The target was a putative pre-16S rRNA nuclease from Candidatus Collierbacteria, possibly a single domain of the full protein.

Target sequence: MNHKSKIYLSLDPGLSQIGVAISHEGKLTEPLTTLESHDLINQIKVLIKKYHPDVIVIGEPNSGPIKDMALVLHDEIKSVFSREIVLHPEDLSSQEATQKMVEGGMAKQRRQEGNHAAAAALILQDYLDIKS

Starting nanobody: QVQLVESGGGLVQVGGSLRLSCVVSGSYSDDNMIGWYRQAPGKRREMVADIFDDGGPYYAGSVKGRFTISRDNAKKTSYLQMNNVKPEDTGVYYCRLLFDKEYWGQGTQVTVSS

The two are predicted to dock like this:
């Protein structure tokens, strides 16, 4: 009968990379890492084993190819994770920033892990603000 | 093929205890989750508890503090210890293994009588 603080992971899907952020007890959101879109589900399983999340939050834009990827990712994660999975809608400004980073074909130094993971942290913070 | 067999169900008095077991056979990866679900007559199947292969149990609010999930990976077995049972705990209890898709057992009946 252990009371345990909730651990949240968020995923910001993209065409080549997926940003990841984490929050313990729904408090400070922190960028965590960036995953490669190939073999993605196995990389997510590594994070699930390492952090034992209680909730996985997936950023979902209103439309477009990234929305389709978010829906597919949701179904794939359900095959390996039995706790709560949330598709969280992105607002227009967050969606525009995320889309520009993905579609712009940014230089390697601009695609550094902090940019993608920071977007995942913003998504997670938005989810937590609404939930509280 | 992966198979799950639940056992330990039966009749139990209100306030009593019962221990369910789930034996998993076949090949599956180490990175997995085992869960216990239940279905009362006329209701949807609901999660009771789950646990990762290396620990970290989680409980539905209705059973937290009364039920304990555990597993013995060497025996490929999960246990659900049910204490202080209530009439609303009556139902068919199913074991679920999740590692690449979901695998279910056939269920074991638990009936709580007053």
């Amino acid at each position: 009968m252990n009371h345990k603080s909730k651990i949240y992971l968020s995923l910001d899907p993209g065409l080549s990379q997926i940003g990841v952020a984490i929050s313990h007890e729904g408090k400070l959101t922190e960028p965590l890492t960036t995953l490669e879109s190939h073999d993605l589900i196995n990389q997510i399983k590594v994070l699930i084993k390492k952090y034992h999340p209680d909730v996985i939050v997936i950023g979902e834009p209103n439309s477009g190819p990234i929305k389709d990827m978010a829906l597919v990712l949701h179904d794939e994660i359900k095959s390996v994770f039995s706790r709560e999975i949330v598709l969280h809608p992105e607002d227009l400004s967050s969606q525009e920033a995320t889309q520009k980073m993905v579609e712009g074909g940014m230089a390697k130094q601009r695609r550094q892990e902090g940019n993608h993971a920071a977007a995942a942290a913003l998504i997670l913070q938005d989810y937590l603000d609404i939930k509280s | 093929q992966v198979q799950l067999v639940e056992s330990g169900g039966g009749l139990v008095q209100v306030g009593g205890s019962l221990r369910l077991s789930c034996v998993v056979s076949g090949s599956y990866s180490d990175d997995n989750m085992i869960g216990w679900y239940r279905q009362a007559p006329g209701k949807r199947r609901e999660m009771v508890a789950d646990i990762f292969d290396d620990g970290g149990p989680y409980y539905a609010g209705s059973v937290k503090g009364r039920f304990t999930i555990s597993r013995d990976n060497a025996k490929k077995t999960s246990y659900l210890q049910m204490n202080n049972v209530k009439p609303e705990d009556t139902g068919v209890y199913y074991c679920r293994l999740l590692f690449d898709k979901e695998y279910w057992g056939q269920g074991t009946q638990v009936t709580v009588s007053s």

The site comprised target K45, I48, K49, K78, S79 and V80 in helices, and H52, P53, F81, S82 and R83 in loops, mixing basic side chains with hydrophobic ones. Numbering is sequential along each chain, with no antibody scheme applied. All structures and effects on binding were computed from predictions of the interface, and none was measured.

Trial 1 combined D50F and F52Y in the binder's CDR2 with D100E in CDR3, and was predicted to be severely damaging. The variant could not be placed reliably on the target. D50 had formed a salt bridge with target R83 and a hydrogen bond to S82, F52 had packed against I48, H52 and R83, and D100 had only grazed S79 and V80. Losing the charge partner of R83 was a plausible cause, though not an isolated one.

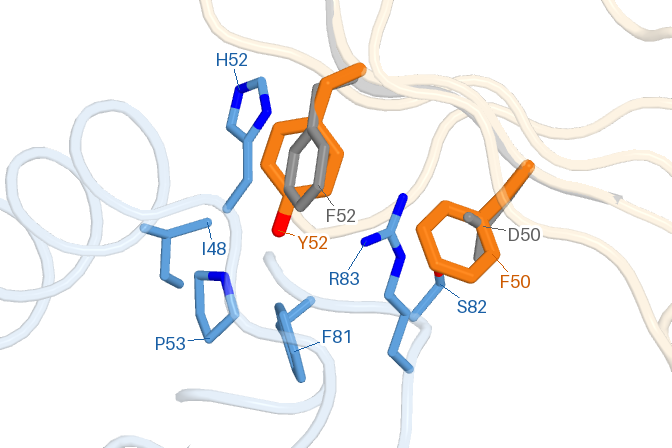
F52Y and D50F laid onto the parent's pose near target I48, H52 and R83, with old side chains gray, new ones orange and target residues blue. The close-ups each come from a single predicted structure, whose polar contacts are dashed; the discussion ignores those that don't recur across predictions.

Trial 2 made D54E in CDR2, and the predicted effect was strongly negative. The aspartate had rested against target K49 and hydrogen-bonded to H52, whereas glutamate gave no dependable pose. Since the charge was unchanged, side-chain length probably mattered.

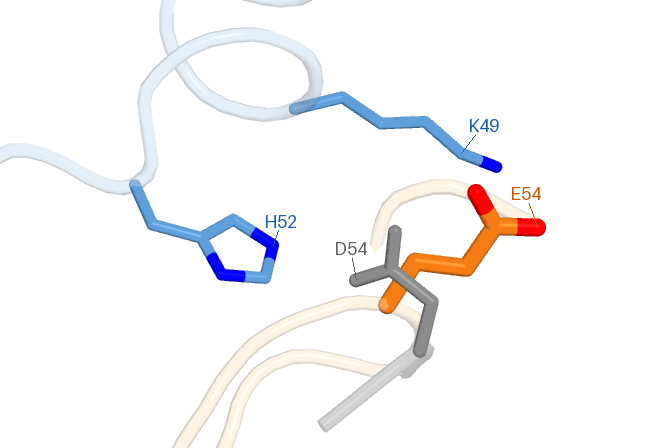
D54E laid onto the parent's pose beside target K49 and H52.

In trial 3, M33L in CDR1 was predicted to be highly damaging. Methionine had lain against target F81, S82 and R83, and with leucine the placement became uncertain. A slender, flexible chain may have fitted there in a way that a branched one could not.

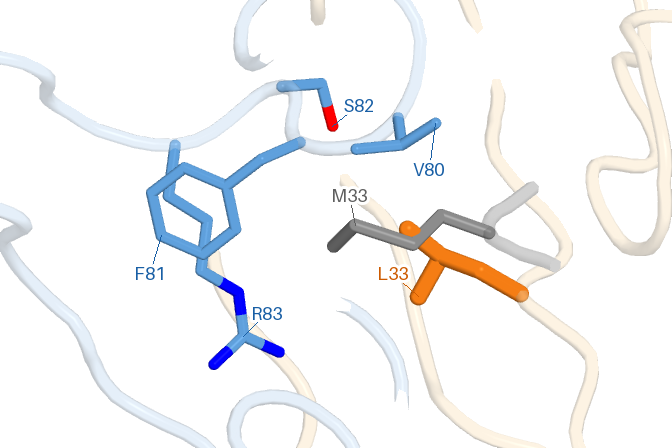
M33L with target V80, F81, S82 and R83.

Trial 4 tried M33I, with a large negative predicted effect. Again no convincing complex emerged, suggesting that hydrophobicity alone could not replace methionine's fit against target F81 through R83.

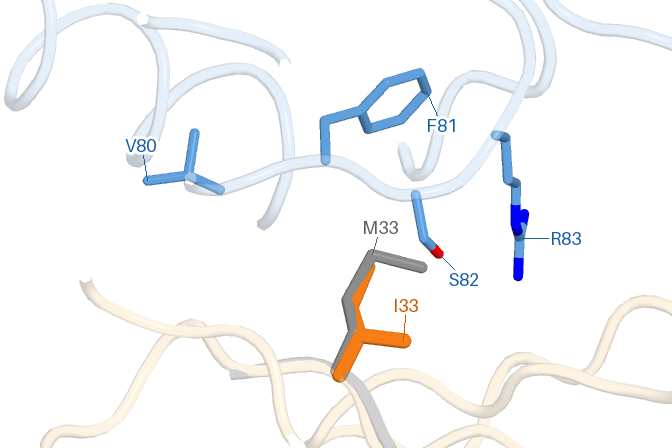
M33I laid onto the parent's pose near target V80, F81, S82 and R83.

G55T, in CDR2, was predicted to be damaging in trial 5, and left the pose in doubt. The glycine had only brushed target H52, so contacts explained little. The loop may have needed a backbone conformation that threonine disfavors.

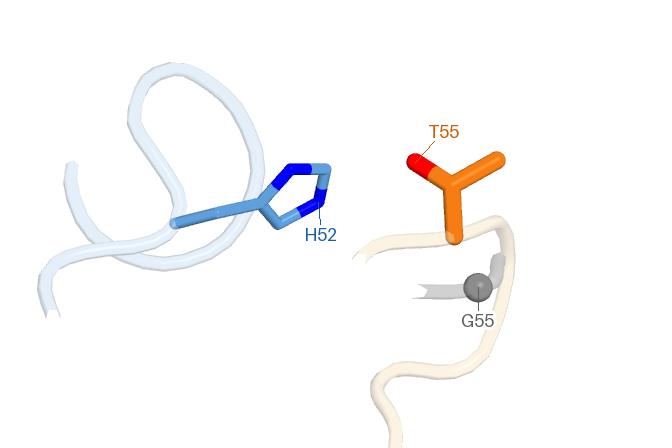
G55T next to target H52.

Trial 6 introduced Y58N in CDR2, which was predicted to be highly advantageous and became the parent sequence. Asparagine packed against target R83 as tyrosine had, while binder D100 gained a salt bridge with target K45. The smaller residue perhaps let the nanobody settle differently, though the local contacts did not explain so large a gain.

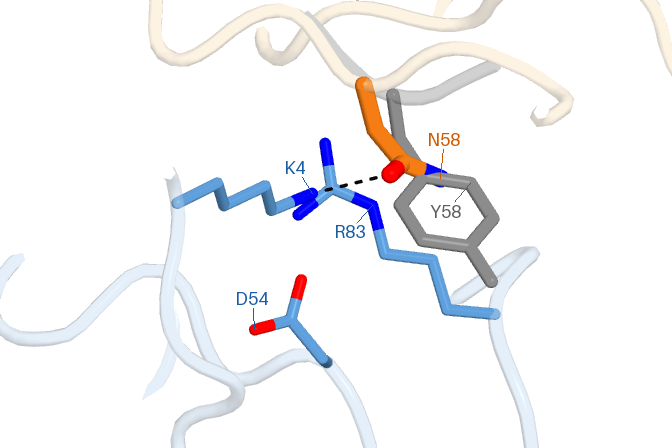
Y58N with target K4, D54 and R83.

For F52N in trial 7, the predicted effect was sharply negative. In the parent, the ring contacted target I48, H52, F81 and R83, and without it no reliable pose was found. A small amide presumably could not cover that largely nonpolar surface.

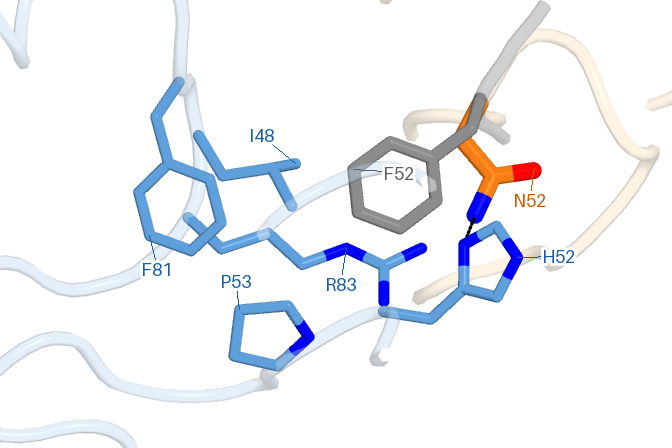
F52N among target I48, H52, P53, F81 and R83.

Trial 8 made G56D in CDR2 and was predicted to be damaging. Aspartate kept glycine's backbone hydrogen bond to target R83, and added a salt bridge with K4 plus packing and a hydrogen bond with H52. However, binder F52 lost touch with target F81, and the bridge from D100 to K45 disappeared. The new contacts apparently came at the cost of the fit elsewhere.

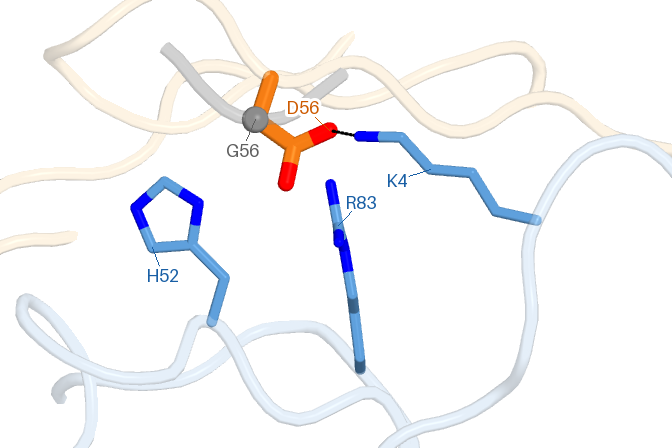
G56D with target K4, H52 and R83.

In trial 9, L98R in CDR3 had a strongly negative predicted effect. Arginine preserved leucine's packing along target S79 through S82 and added hydrogen bonds to S82 and the K78 backbone, while binder D50 lost its bond to S82. Bringing a positive charge onto a partly hydrophobic patch in a basic site may have cost more than those bonds returned.

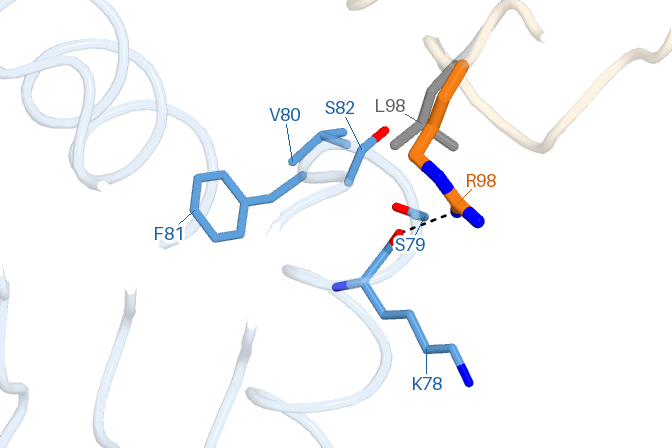
L98R along target K78, S79, V80, F81 and S82.

Trial 10 brought together Y28F in CDR1, I51V in CDR2 and L98I in CDR3; the set was predicted to be advantageous and all three were carried forward. Position 28 made no lasting target contact before or after, and V51 only skimmed R83. I98 packed on target S79 and V80, a narrower footprint than leucine's. Binder K101 gained a backbone-to-backbone hydrogen bond with S79 and D31 packed against K49, while the links from D50 to S82 and D100 to K45 were lost. CDR3 may have seated better, but no single change could be credited.

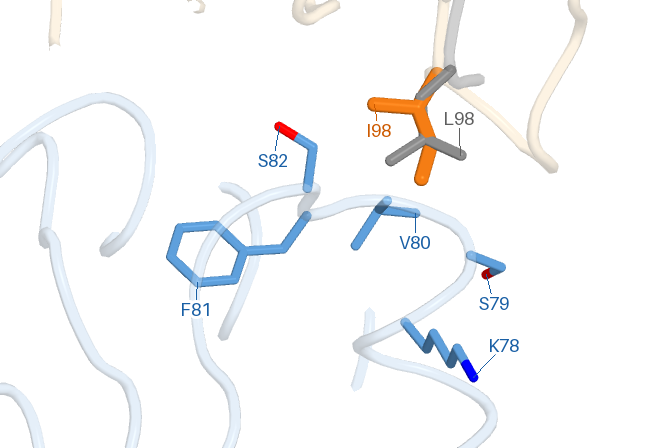
L98I along target K78, S79, V80, F81 and S82.

Trial 11 applied G56D to this new parent sequence, where it was predicted to be severely damaging. Aspartate again reached target K4 and H52 and kept the backbone bond to R83, and binder D50 regained its bond to S82. But binder F52 left F81, and binder D54 lost both its hydrogen bond to H52 and the salt bridge it made with K49 in the parent. The neighboring aspartates may have competed for H52.

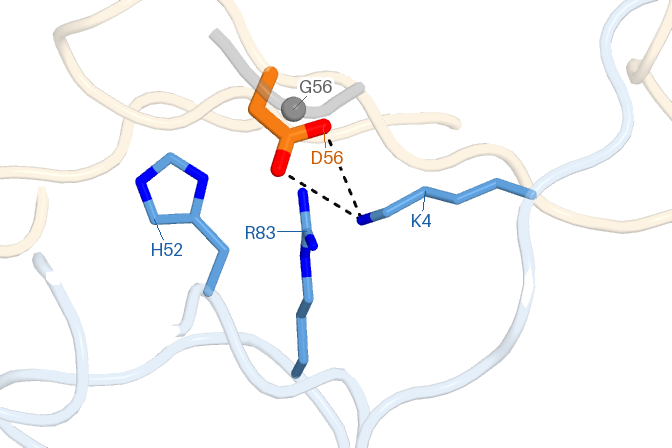
G56D in the updated parent, with target K4, H52 and R83.

The predicted effect of F52E, N58Y and I98W together, in trial 12, was strongly negative, with no trustworthy pose. The set replaced the ring lying on target I48, H52, F81 and R83 with a charge, restored tyrosine near R83, and put a bulky indole where isoleucine had met S79 and V80. Earlier trials cast suspicion on the first two, but their shares could not be separated.

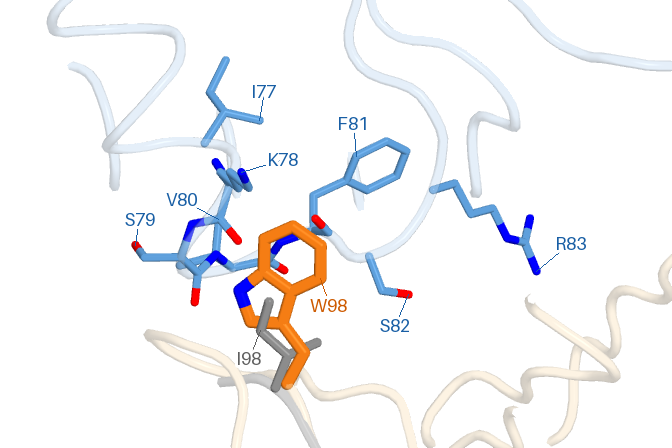
I98W laid onto the parent's pose beside target I77 through R83.

Trial 13 combined D30S in CDR1 with M33L and G56N, and was predicted to be very damaging. The complex was no longer well defined. D30 had no stable target contact, whereas M33 had packed on F81 through R83 and G56 had bonded to R83 through its backbone. M33L had been harmful alone and may have sufficed here.

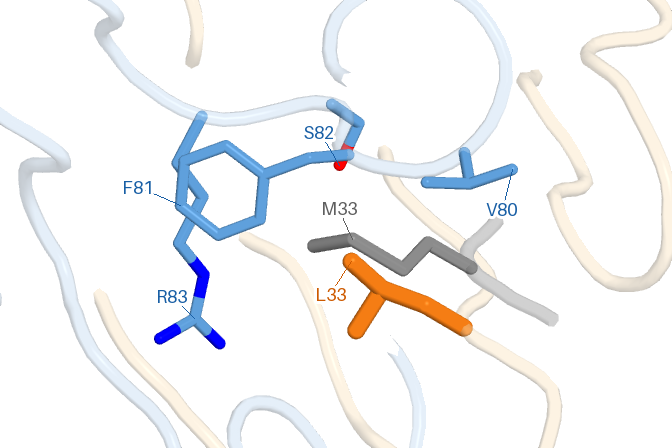
M33L with target V80, F81, S82 and R83.

In trial 14, D31Q in CDR1 was predicted to be advantageous and joined the parent sequence. Aspartate had packed against target K49 and formed a salt bridge with it; glutamine instead packed on K45 and hydrogen-bonded to its backbone. Binder D100 also gained a backbone-to-backbone bond with S79. With binder D53 and D54 still pairing with K49, a third acid was probably dispensable, and the longer amide could donate a hydrogen bond.

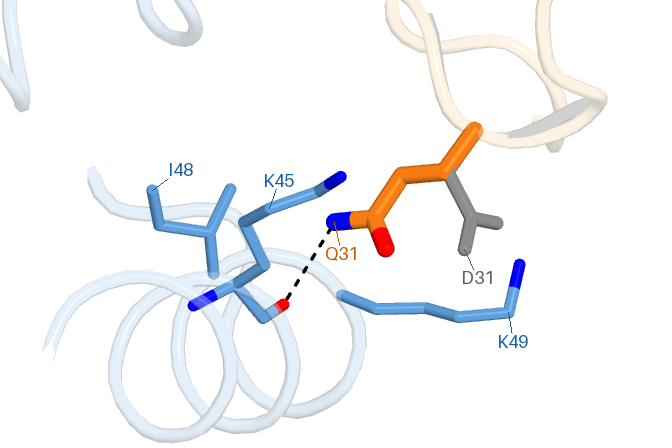
D31Q beside target K45, I48 and K49.

Trial 15 made Q31D, M33R and I98L, for a large negative predicted effect and an unresolved pose. It replaced the residues that had contacted target K45, F81 through R83, and V80 and S82, respectively. D31 and L98 had both appeared in well-defined complexes, so the likeliest cause was M33R, which set a positive charge beside target R83, though it was not tested alone.

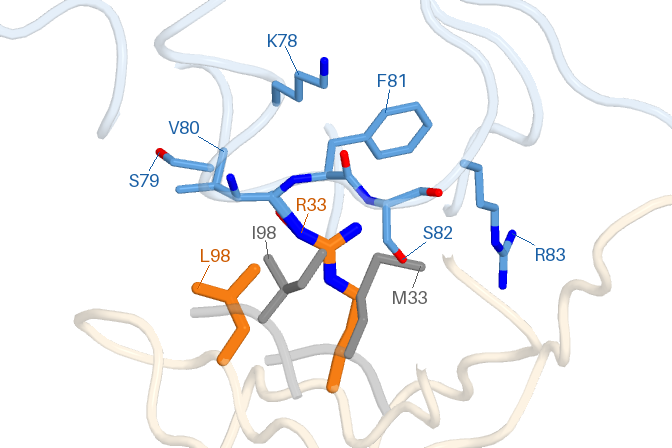
M33R and I98L near target K78 through R83.

The best design came from trial 14 and carried Y28F, D31Q, I51V, Y58N and L98I. Its interface was confidently modelled, and its predicted binding was far better than that of the starting nanobody.

Final sequence: QVQLVESGGGLVQVGGSLRLSCVVSGSFSDQNMIGWYRQAPGKRREMVADVFDDGGPNYAGSVKGRFTISRDNAKKTSYLQMNNVKPEDTGVYYCRLIFDKEYWGQGTQVTVSS

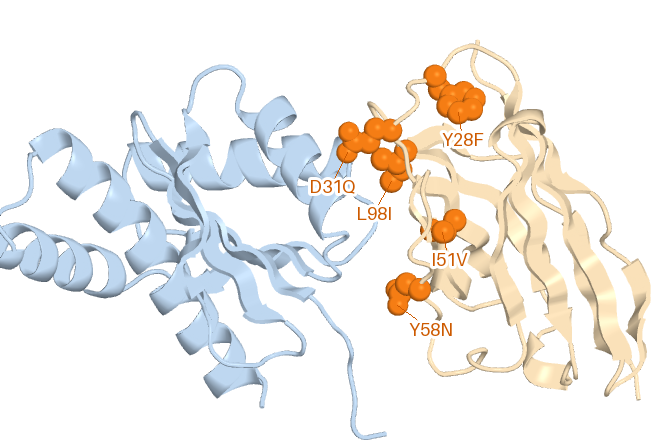
The whole final complex, with the target pale blue, the binder pale orange and side chains that differ from the start as orange spheres.

Overall, the predictions favored a hydrophobic core on the binder, with unbranched M33 against target F81 through R83 and aromatic F52 across I48, H52, F81 and R83. Around it they favored short acids: D50 paired with R83, and D53 and D54 with K49, with D54 also bonding to H52. Neutral amides suited the flanks, Q31 at target K45 and N58 at R83. In CDR3, an aliphatic residue at 98 lay against target V80 and S82, while the backbones of D100 and K101 bonded to S79. The predictions argued against branching at 33, losing the ring at 52, lengthening D54, replacing the glycines at 55 and 56, and placing arginine at 98, even when a substitution brought new polar contacts of its own.